Side-chain substitutions in a minibinder against a TetR/AcrR regulator

The target was a TetR/AcrR family transcriptional regulator from Actinomycetes. Its binding site was mostly helical, spanning residues 121 to 144 and 173 to 212.

Target sequence: MSSTNAAVAKQPPAGPRAEAKRRAIVTAARELFLREGFEVSVDAIASAAGVSKVTVYNHFGSKEALFIGVIKDSLDAPLGGALVTAIDGLADADDLREALAAAAHAWVRGTRTNPDVLALRNVVSRELHRFPELGAAWQQAGPERHHPAVADALRRLVDQGRLDIPDIEVAILQLYSLLLYPHLVFSAYGTTIDDDLTERLIAGGVDMFLGHYTPRLTKP

Starting binder, a 67-residue minibinder: MTREELRRFLIDQLRELARFYRRRGGDSFRSRFFEPLIELVKDADDDQLEFLRFLISPLFGAAVASS

Co-folded model of the target and the binder:
């Protein structure tokens, strides 16, 4: 009795042809999500990609997973790796301000490199009430996906006595608010923050964060 | 405008931004980020308050223009 090819029937497609199909699906999905929002059908995405609806589900499993894949594809993988390295190194750095500024530059640059990242964030913003799963998708795949690594780095800095942070989750949200969210707000209104303003926001945001959380000596 | 007047003004702007986005529903994600900045404003010195004004005021203007 011949057996069914388990790689075809039960496993994600693999190989150069599967990679080409996955890329076509992501490309079509990105265009349609940006143009029509999350409501666009998987059928429409499949048609635009030149594949069947079944093929889309074989590659991604769900529409939410496809949206996650689109967000990840829009982010620059080498910049993401540099950011992870910078975050992981924060607690080992002698000059915390310089280290945090380097991480902030990598983080902001990674978010700004592809305008589709900001546009996808706007899709999430507009549609979250209708599709609550988009919030989790953005947290898993977007520029904020480094939350656990940032939390670990901040906890280590607190353990070393270099920062005094009563609530790590609030501190991470403050970093997002100082460094990332100006770009998201302006993109929702069709504008971007230029390079000079970006540099001032990074420098000021880093100084603000450290000024708030660096332990203070007893004062007279 | 005194430092304490500026501080109160910025806190009020941040609260208004948080309420504006929370009420609109579709932007509730953004409201969570304005409220954490209130803690920073409360402890800010003069230079930090000027930076926070520089950061917050354009965001407030953009949100009002979209209403």
């Amino acid at each position: 009795m011949s057996s069914t090819n388990a790689a075809v029937a039960k496993q994600p497609p693999a190989g150069p042809r599967a990679e080409a199909k996955r890329r076509a699906i992501v490309t079509a999905a990105r265009e349609l999500f940006l143009r029509e929002g999350f409501e666009v059908s998987v059928d429409a995405i499949a048609s635009a990609a030149g594949v069947s609806k079944v093929t889309v589900y074989n590659h991604f499993g769900s529409k939410e997973a496809l949206f996650i894949g689109v967000i990840k594809d829009s982010l620059d993988a080498p910049l993401g790796g540099a950011l992870v390295t910078a975050i992981d190194g924060l607690a080992d750095a002698d000059d915390l301000r310089e280290a945090l500024a380097a991480a902030a530059h990598a983080w902001v640059r990674g978010t700004r490199t592809n305008p589709d990242v900001l546009a996808l964030r706007n899709v999430v913003s507009r549609e979250l009430h209708r599709f609550p799963e988009l919030g989790a998708a953005w947290q898993q795949a977007g520029p904020e996906r480094h939350h656990p690594a940032v939390a670990d780095a901040l906890r280590r800095l607190v353990d070393q006595g270099r920062l005094d942070i009563p609530d790590i989750e609030v501190a991470i949200l403050q970093l997002y608010s100082l460094l990332l969210y100006p770009h998201l707000v302006f993109s929702a209104y069709g504008t971007t923050i230029d390079d000079d303003l970006t540099e001032r926001l990074i420098a000021g945001g880093v100084d603000m964060f450290l000024g708030h959380y660096t332990p203070r000596l007893t004062k007279p | 405008m005194t430092r304490e007047e500026l501080r109160r003004f910025l806190i009020d702007q941040l609260r208004e931004l948080a309420r504006f986005y929370r009420r609109r529903g579709g932007d509730s994600f953004r409201s969570r980020f304005f409220e954490p900045l209130i803690e920073l404003v409360k402890d800010a010195d003069d230079d930090q308050l000027e930076f926070l004004r520089f950061l917050i005021s354009p965001l407030f203007g953009a949100a009002v223009a979209s209403s």

Every structure and outcome here was computed, not measured in an assay. Each trial altered the best design so far, the incumbent, and was compared with it. Residues numbered up to 67 belong to the binder, and higher numbers to the target.

Trial 1 was G26N + L55N + L59M. Loop residue G26 had no consistent contact, while in helix 3, L55 lay against target L178 and P182, and L59 against V185. The variant was predicted to bind far more weakly and could not be placed reliably. Burying a polar asparagine among nonpolar side chains may have been costly.

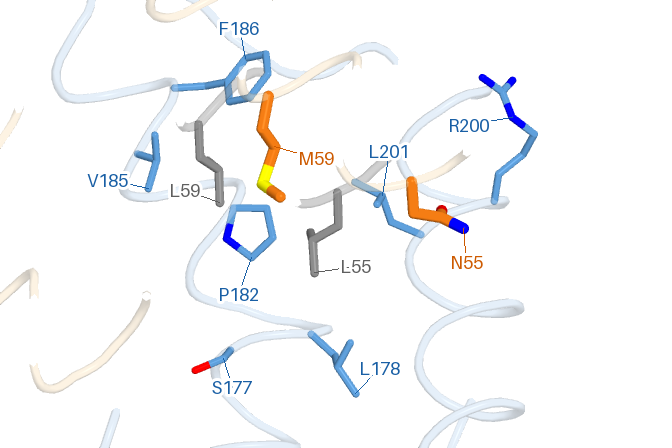
L59M and L55N near target L178, P182 and V185, with old side chains gray, new ones orange and target residues blue. Throughout, dashed lines are the polar contacts of just the one model drawn; a bond that most other predictions lack is treated as absent in the text.

Trial 2 tested F51W + A62I in helix 3. F51 covered target L201, G204 and G205, and A62 met Y189. The predicted effect was negative, and the binding geometry became uncertain. Glycines leave a flat patch that suits a phenyl ring, and either enlarged side chain may have spoiled the close fit.

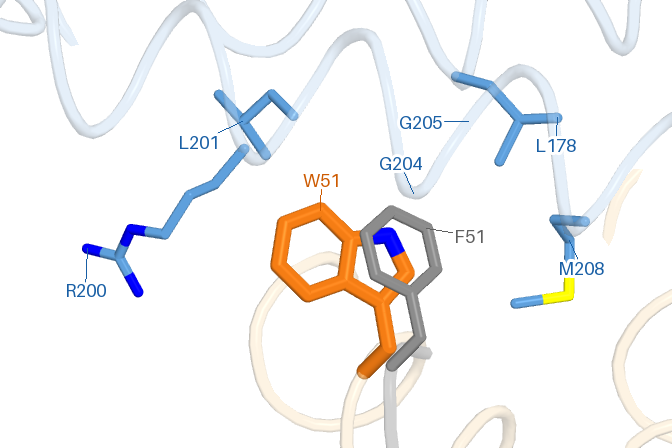
F51W beside target L201, G204, G205 and M208.

Trial 3 combined G25T + L55Y + A62I. Loop residue G25 grazed target H129, L55 touched L178 and P182, and A62 touched Y189. The set was predicted to be very damaging, leaving no dependable arrangement. Position 55 may need a compact nonpolar side chain, though neither replacement there was tested alone.

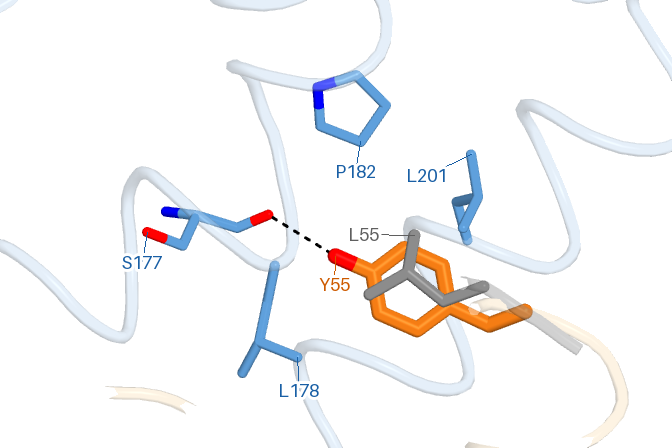
L55Y among target S177, L178, P182 and L201.

Trial 4 made F33L + A44V + F51H. F33, in helix 2, nestled among target L173, Y176 and Y181, with a backbone hydrogen bond to S177. Loop residue A44 brushed M208, and F51 covered the glycine patch. Predicted binding was much weaker, with no trustworthy placement. Losing both phenyl rings probably removed too much nonpolar contact.

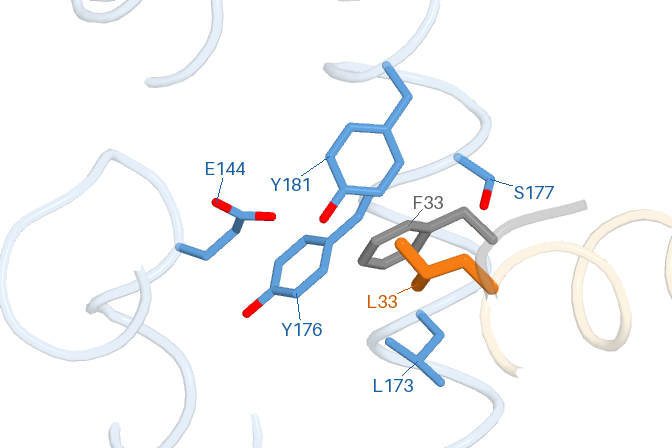
F33L, laid onto the earlier design's pose, near target L173, Y176 and Y181.

Trial 5 was F33Y alone, adding a hydroxyl to the ring among target L173, Y176 and Y181. It was predicted to bind more tightly and became the incumbent. Y33 kept L173, Y176 and the backbone bond to S177, and gained a hydrogen bond to E144, although binder F29 lost contact with R121. Tyrosine probably suited a nonpolar pocket with a carboxylate at its rim.

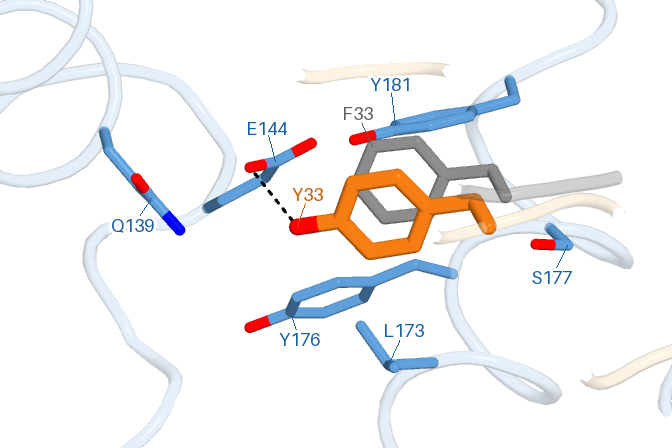
F33Y with target E144, L173, Y176, S177 and Y181.

Trial 6 paired Y21F + P58I. Y21, in helix 1, skimmed target V185 and Y189, and P58, in helix 3, rested on F186. The pair was predicted to be advantageous and was carried forward. F21 made no lasting contact, whereas I58 reached L197 and L201 as well as F186. Nearby, A62 shifted from Y189 to V185, which L59 left. Isoleucine plausibly filled the hydrophobic patch better and regularized the helix, but its effect was not isolated.

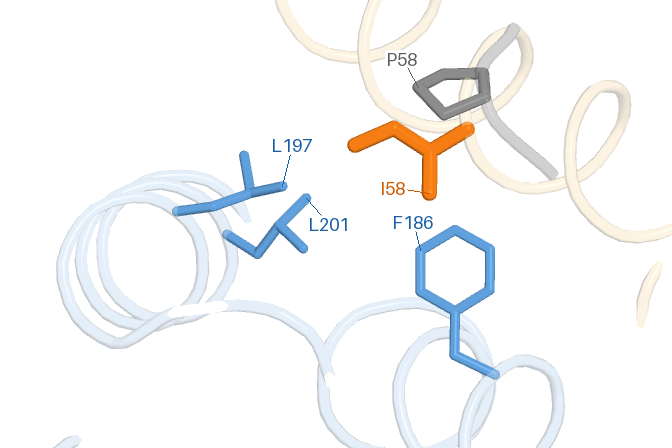
P58I beside target F186, L197 and L201.

Trial 7 introduced D27W + F51S. Loop residue D27 lightly touched target L128, while F51 spanned L201, G204, G205 and M208. The predicted effect was strongly negative. W27 gained V124, S125 and L128, but S51 only grazed M208, and binder F54 and S66 lost R200 and Y189, respectively. New loop contacts apparently could not repay the loss of the ring.

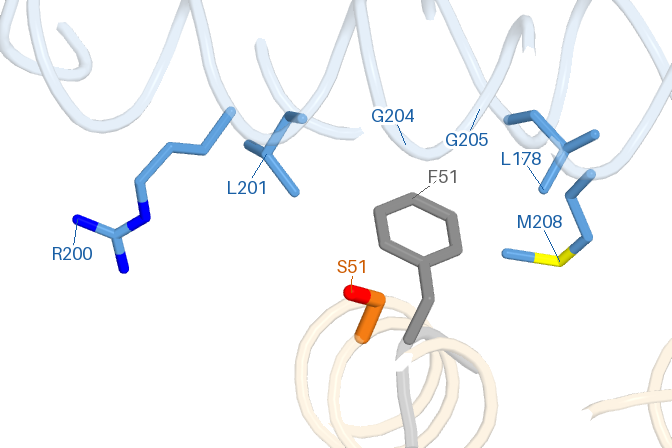
F51S facing target L201, G204, G205 and M208.

Trial 8 changed helix 2 with R32K + Y33H + F34L. R32 formed a salt bridge with target E144, Y33 hydrogen-bonded to it, and both Y33 and F34 touched Y181. The variant was predicted to bind more weakly. K32 kept the bridge and added L173, and L34 still met Y181, but H33 lost the E144 bond and the Y181 contact. Histidine was probably too short to stand in for tyrosine.

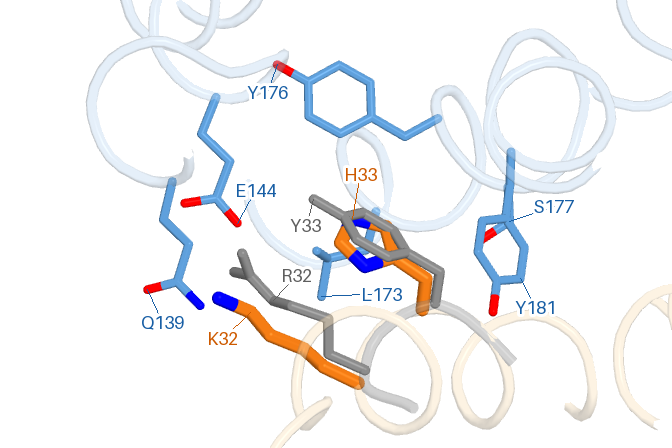
Y33H and R32K near target E144, L173, Y176 and Y181.

Trial 9 tried Q48L + L59F in helix 3, where Q48 leaned on target M208 and L59 on P182. This was predicted to be highly damaging, and no clear binding mode emerged. Phenylalanine may have crowded P182, but the cause remained open.

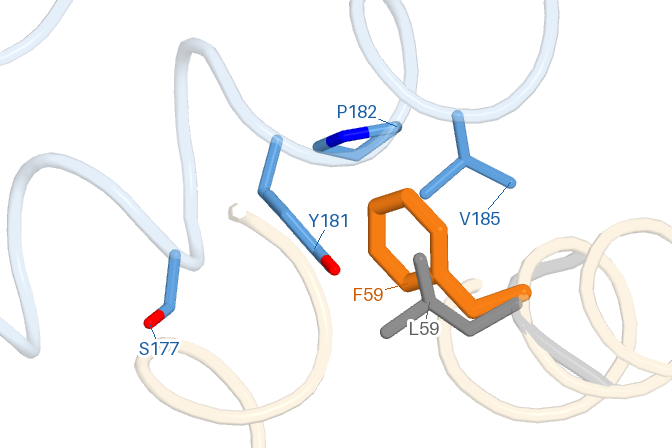
L59F, laid onto the earlier design's pose, near target Y181, P182 and V185.

Trial 10 was P36N + A62N. P36, in helix 2, touched target L173 and had a backbone hydrogen bond to Q174, while A62 sat against V185 and F186. Predicted binding fell sharply. N36 kept both interactions, and binder R30 gained a hydrogen bond to Y181, but N62 came away from the target. That nonpolar spot likely disfavored an amide, and proline's rigidity may also have mattered.

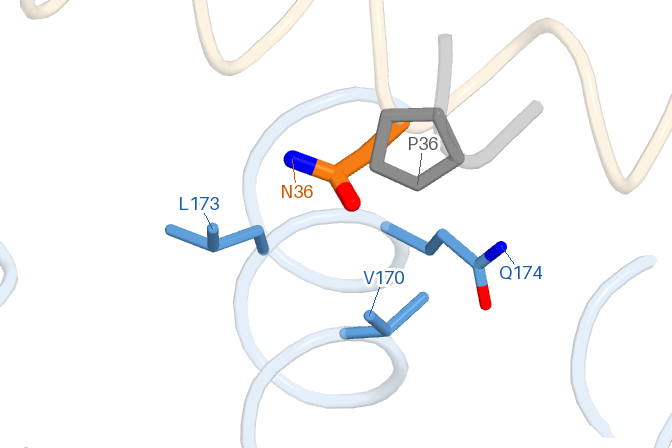
P36N beside target V170, L173 and Q174.

Trial 11 brought L37I + L40Y + D43S to helix 2. L37 contacted target S177 and L178, L40 sat among Q174, L178, M208 and H212, and D43 met H212. The variant was predicted to bind much more weakly, and its position was unresolved. The space around L40 may have been too tight for a ring.

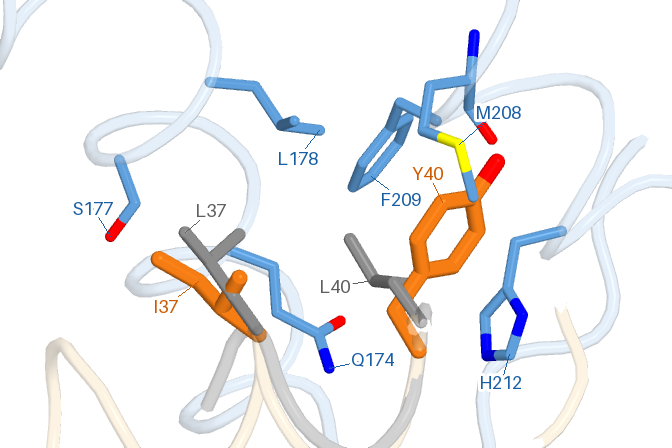
L40Y and L37I, laid onto the earlier design's pose, near target Q174, L178, M208 and H212.

Trial 12 combined R32W + F34M + L52Y. R32 paired with target E144, F34 touched Y181, and L52, in helix 3, touched M208. A large negative effect was predicted, with no credible bound arrangement. Tryptophan cannot form the salt bridge, and tyrosine may have crowded M208.

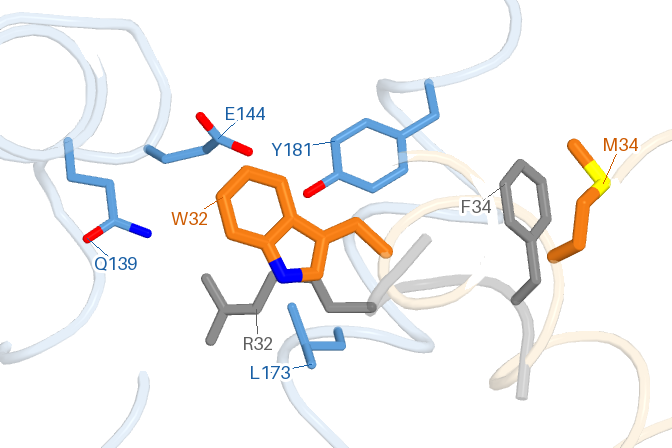
R32W and F34M near target E144, L173 and Y181.

Trial 13 tested R32G + P36D, at the salt bridge to target E144 and the proline beside L173 and Q174. The pair was predicted to be severely damaging. G32 made no regular contact, and D36 touched L173 and Q174 without the backbone bond. Y33 also lost E144, L173 and Y176, despite smaller gains at S177 and V185. Glycine's flexibility and a charge beside leucine may have unsettled helix 2.

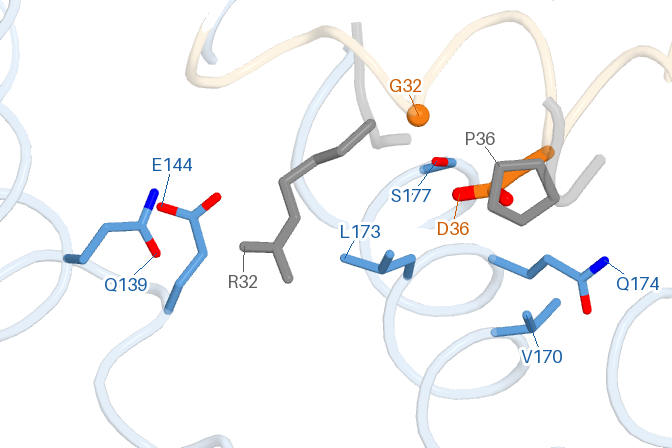
P36D and R32G near target E144, L173 and Q174.

Trial 14 made F21Y + G26D + D43Q. F21 had no persistent contact, G26 brushed target L128, and D43 rested on H212. The design was predicted to bind more tightly and became the incumbent. The restored Y21 stayed clear of the target, Q43 kept H212, and D26 settled against L128. Binder F29 gained R121, V124 and S125, so replacing glycine may have steadied the loop. However, G26N had been part of an unfavorable set, and no single substitution could be credited here.

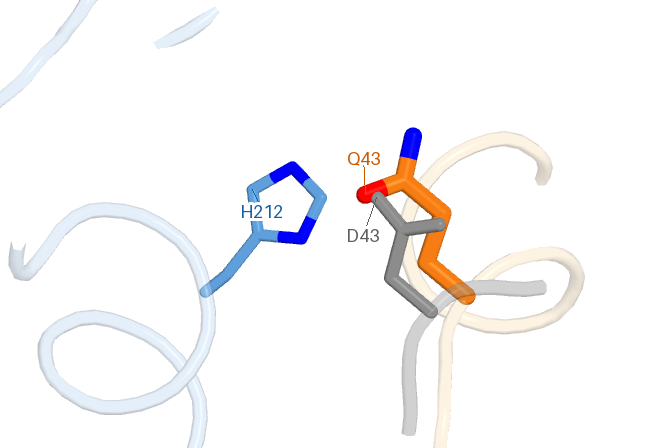
D43Q beside target H212.

Trial 15 introduced S28Y + E39L + F54Q. Loop residue S28 skimmed target G135, A136 and Q139, and E39, in helix 2, skimmed Q174 and H212. F54, in helix 3, lay across L197, R200 and L201. The predicted effect was heavily negative. Y28 hydrogen-bonded to W138 and E144, and D26 traded L128 for a salt bridge with R121 and a hydrogen bond to S125. L39 remained marginal, and Q54 lost hold of the target. The lost aromatic contact probably outweighed the polar gains.

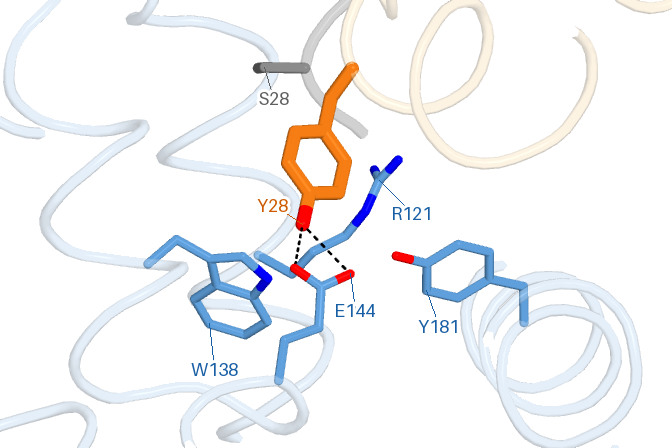
S28Y, with the old binder laid onto the new pose, near target R121, W138, E144 and Y181.

Trial 16 was L40F + L52R + S57D. L40 sat among target Q174, L178, M208 and H212, L52 met M208, and S57, in helix 3, grazed Y189. Binding was predicted to be far weaker, and the complex was poorly defined. A ring at 40 may again have been too bulky, and the new charges faced largely nonpolar surface.

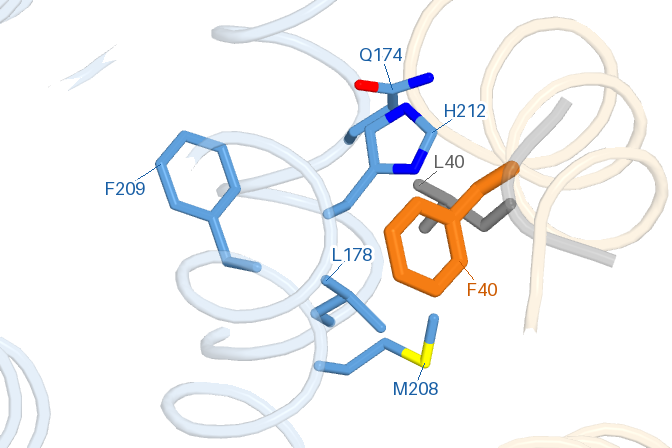
L40F, laid onto the earlier design's pose, among target Q174, L178, M208 and H212.

The best design overall came from trial 14 and differed from the start by G26D + F33Y + D43Q + P58I. It was predicted to bind far more tightly than the start, with a confidently modelled interface.

Final binder: MTREELRRFLIDQLRELARFYRRRGDDSFRSRYFEPLIELVKQADDDQLEFLRFLISILFGAAVASS

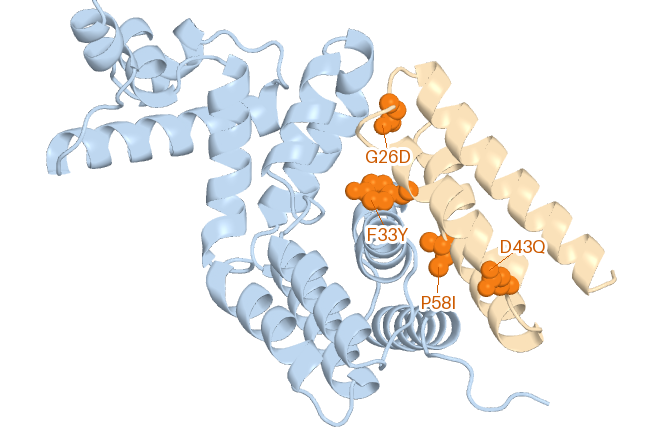
The final complex, with the target pale blue, the binder pale orange and the side chains that differ from the start as orange spheres.

The predictions favored a largely hydrophobic face built from binder helices 2 and 3. Tyrosine at 33, the only substitution tested alone, suited the pocket by target Y176 and Y181, though in the final model it touched E144 without the hydrogen bond. The favored design had phenylalanine at 51 over the target's glycines and at 54 over L197 and L201, isoleucine at 58 against F186, and leucines at 37, 40, 52, 55 and 59. It also kept a positive charge at 32, proline at 36 and a small alanine at 62, with D26 and F29 against the target helix from R121 to L128.

The predictions disfavored polar replacements at 51, 54, 55 and 62, rings in place of the interface leucines, and trading central contacts for new ones in the loop. Because those lessons came from combined substitutions, they were firmer as a pattern than at any one position.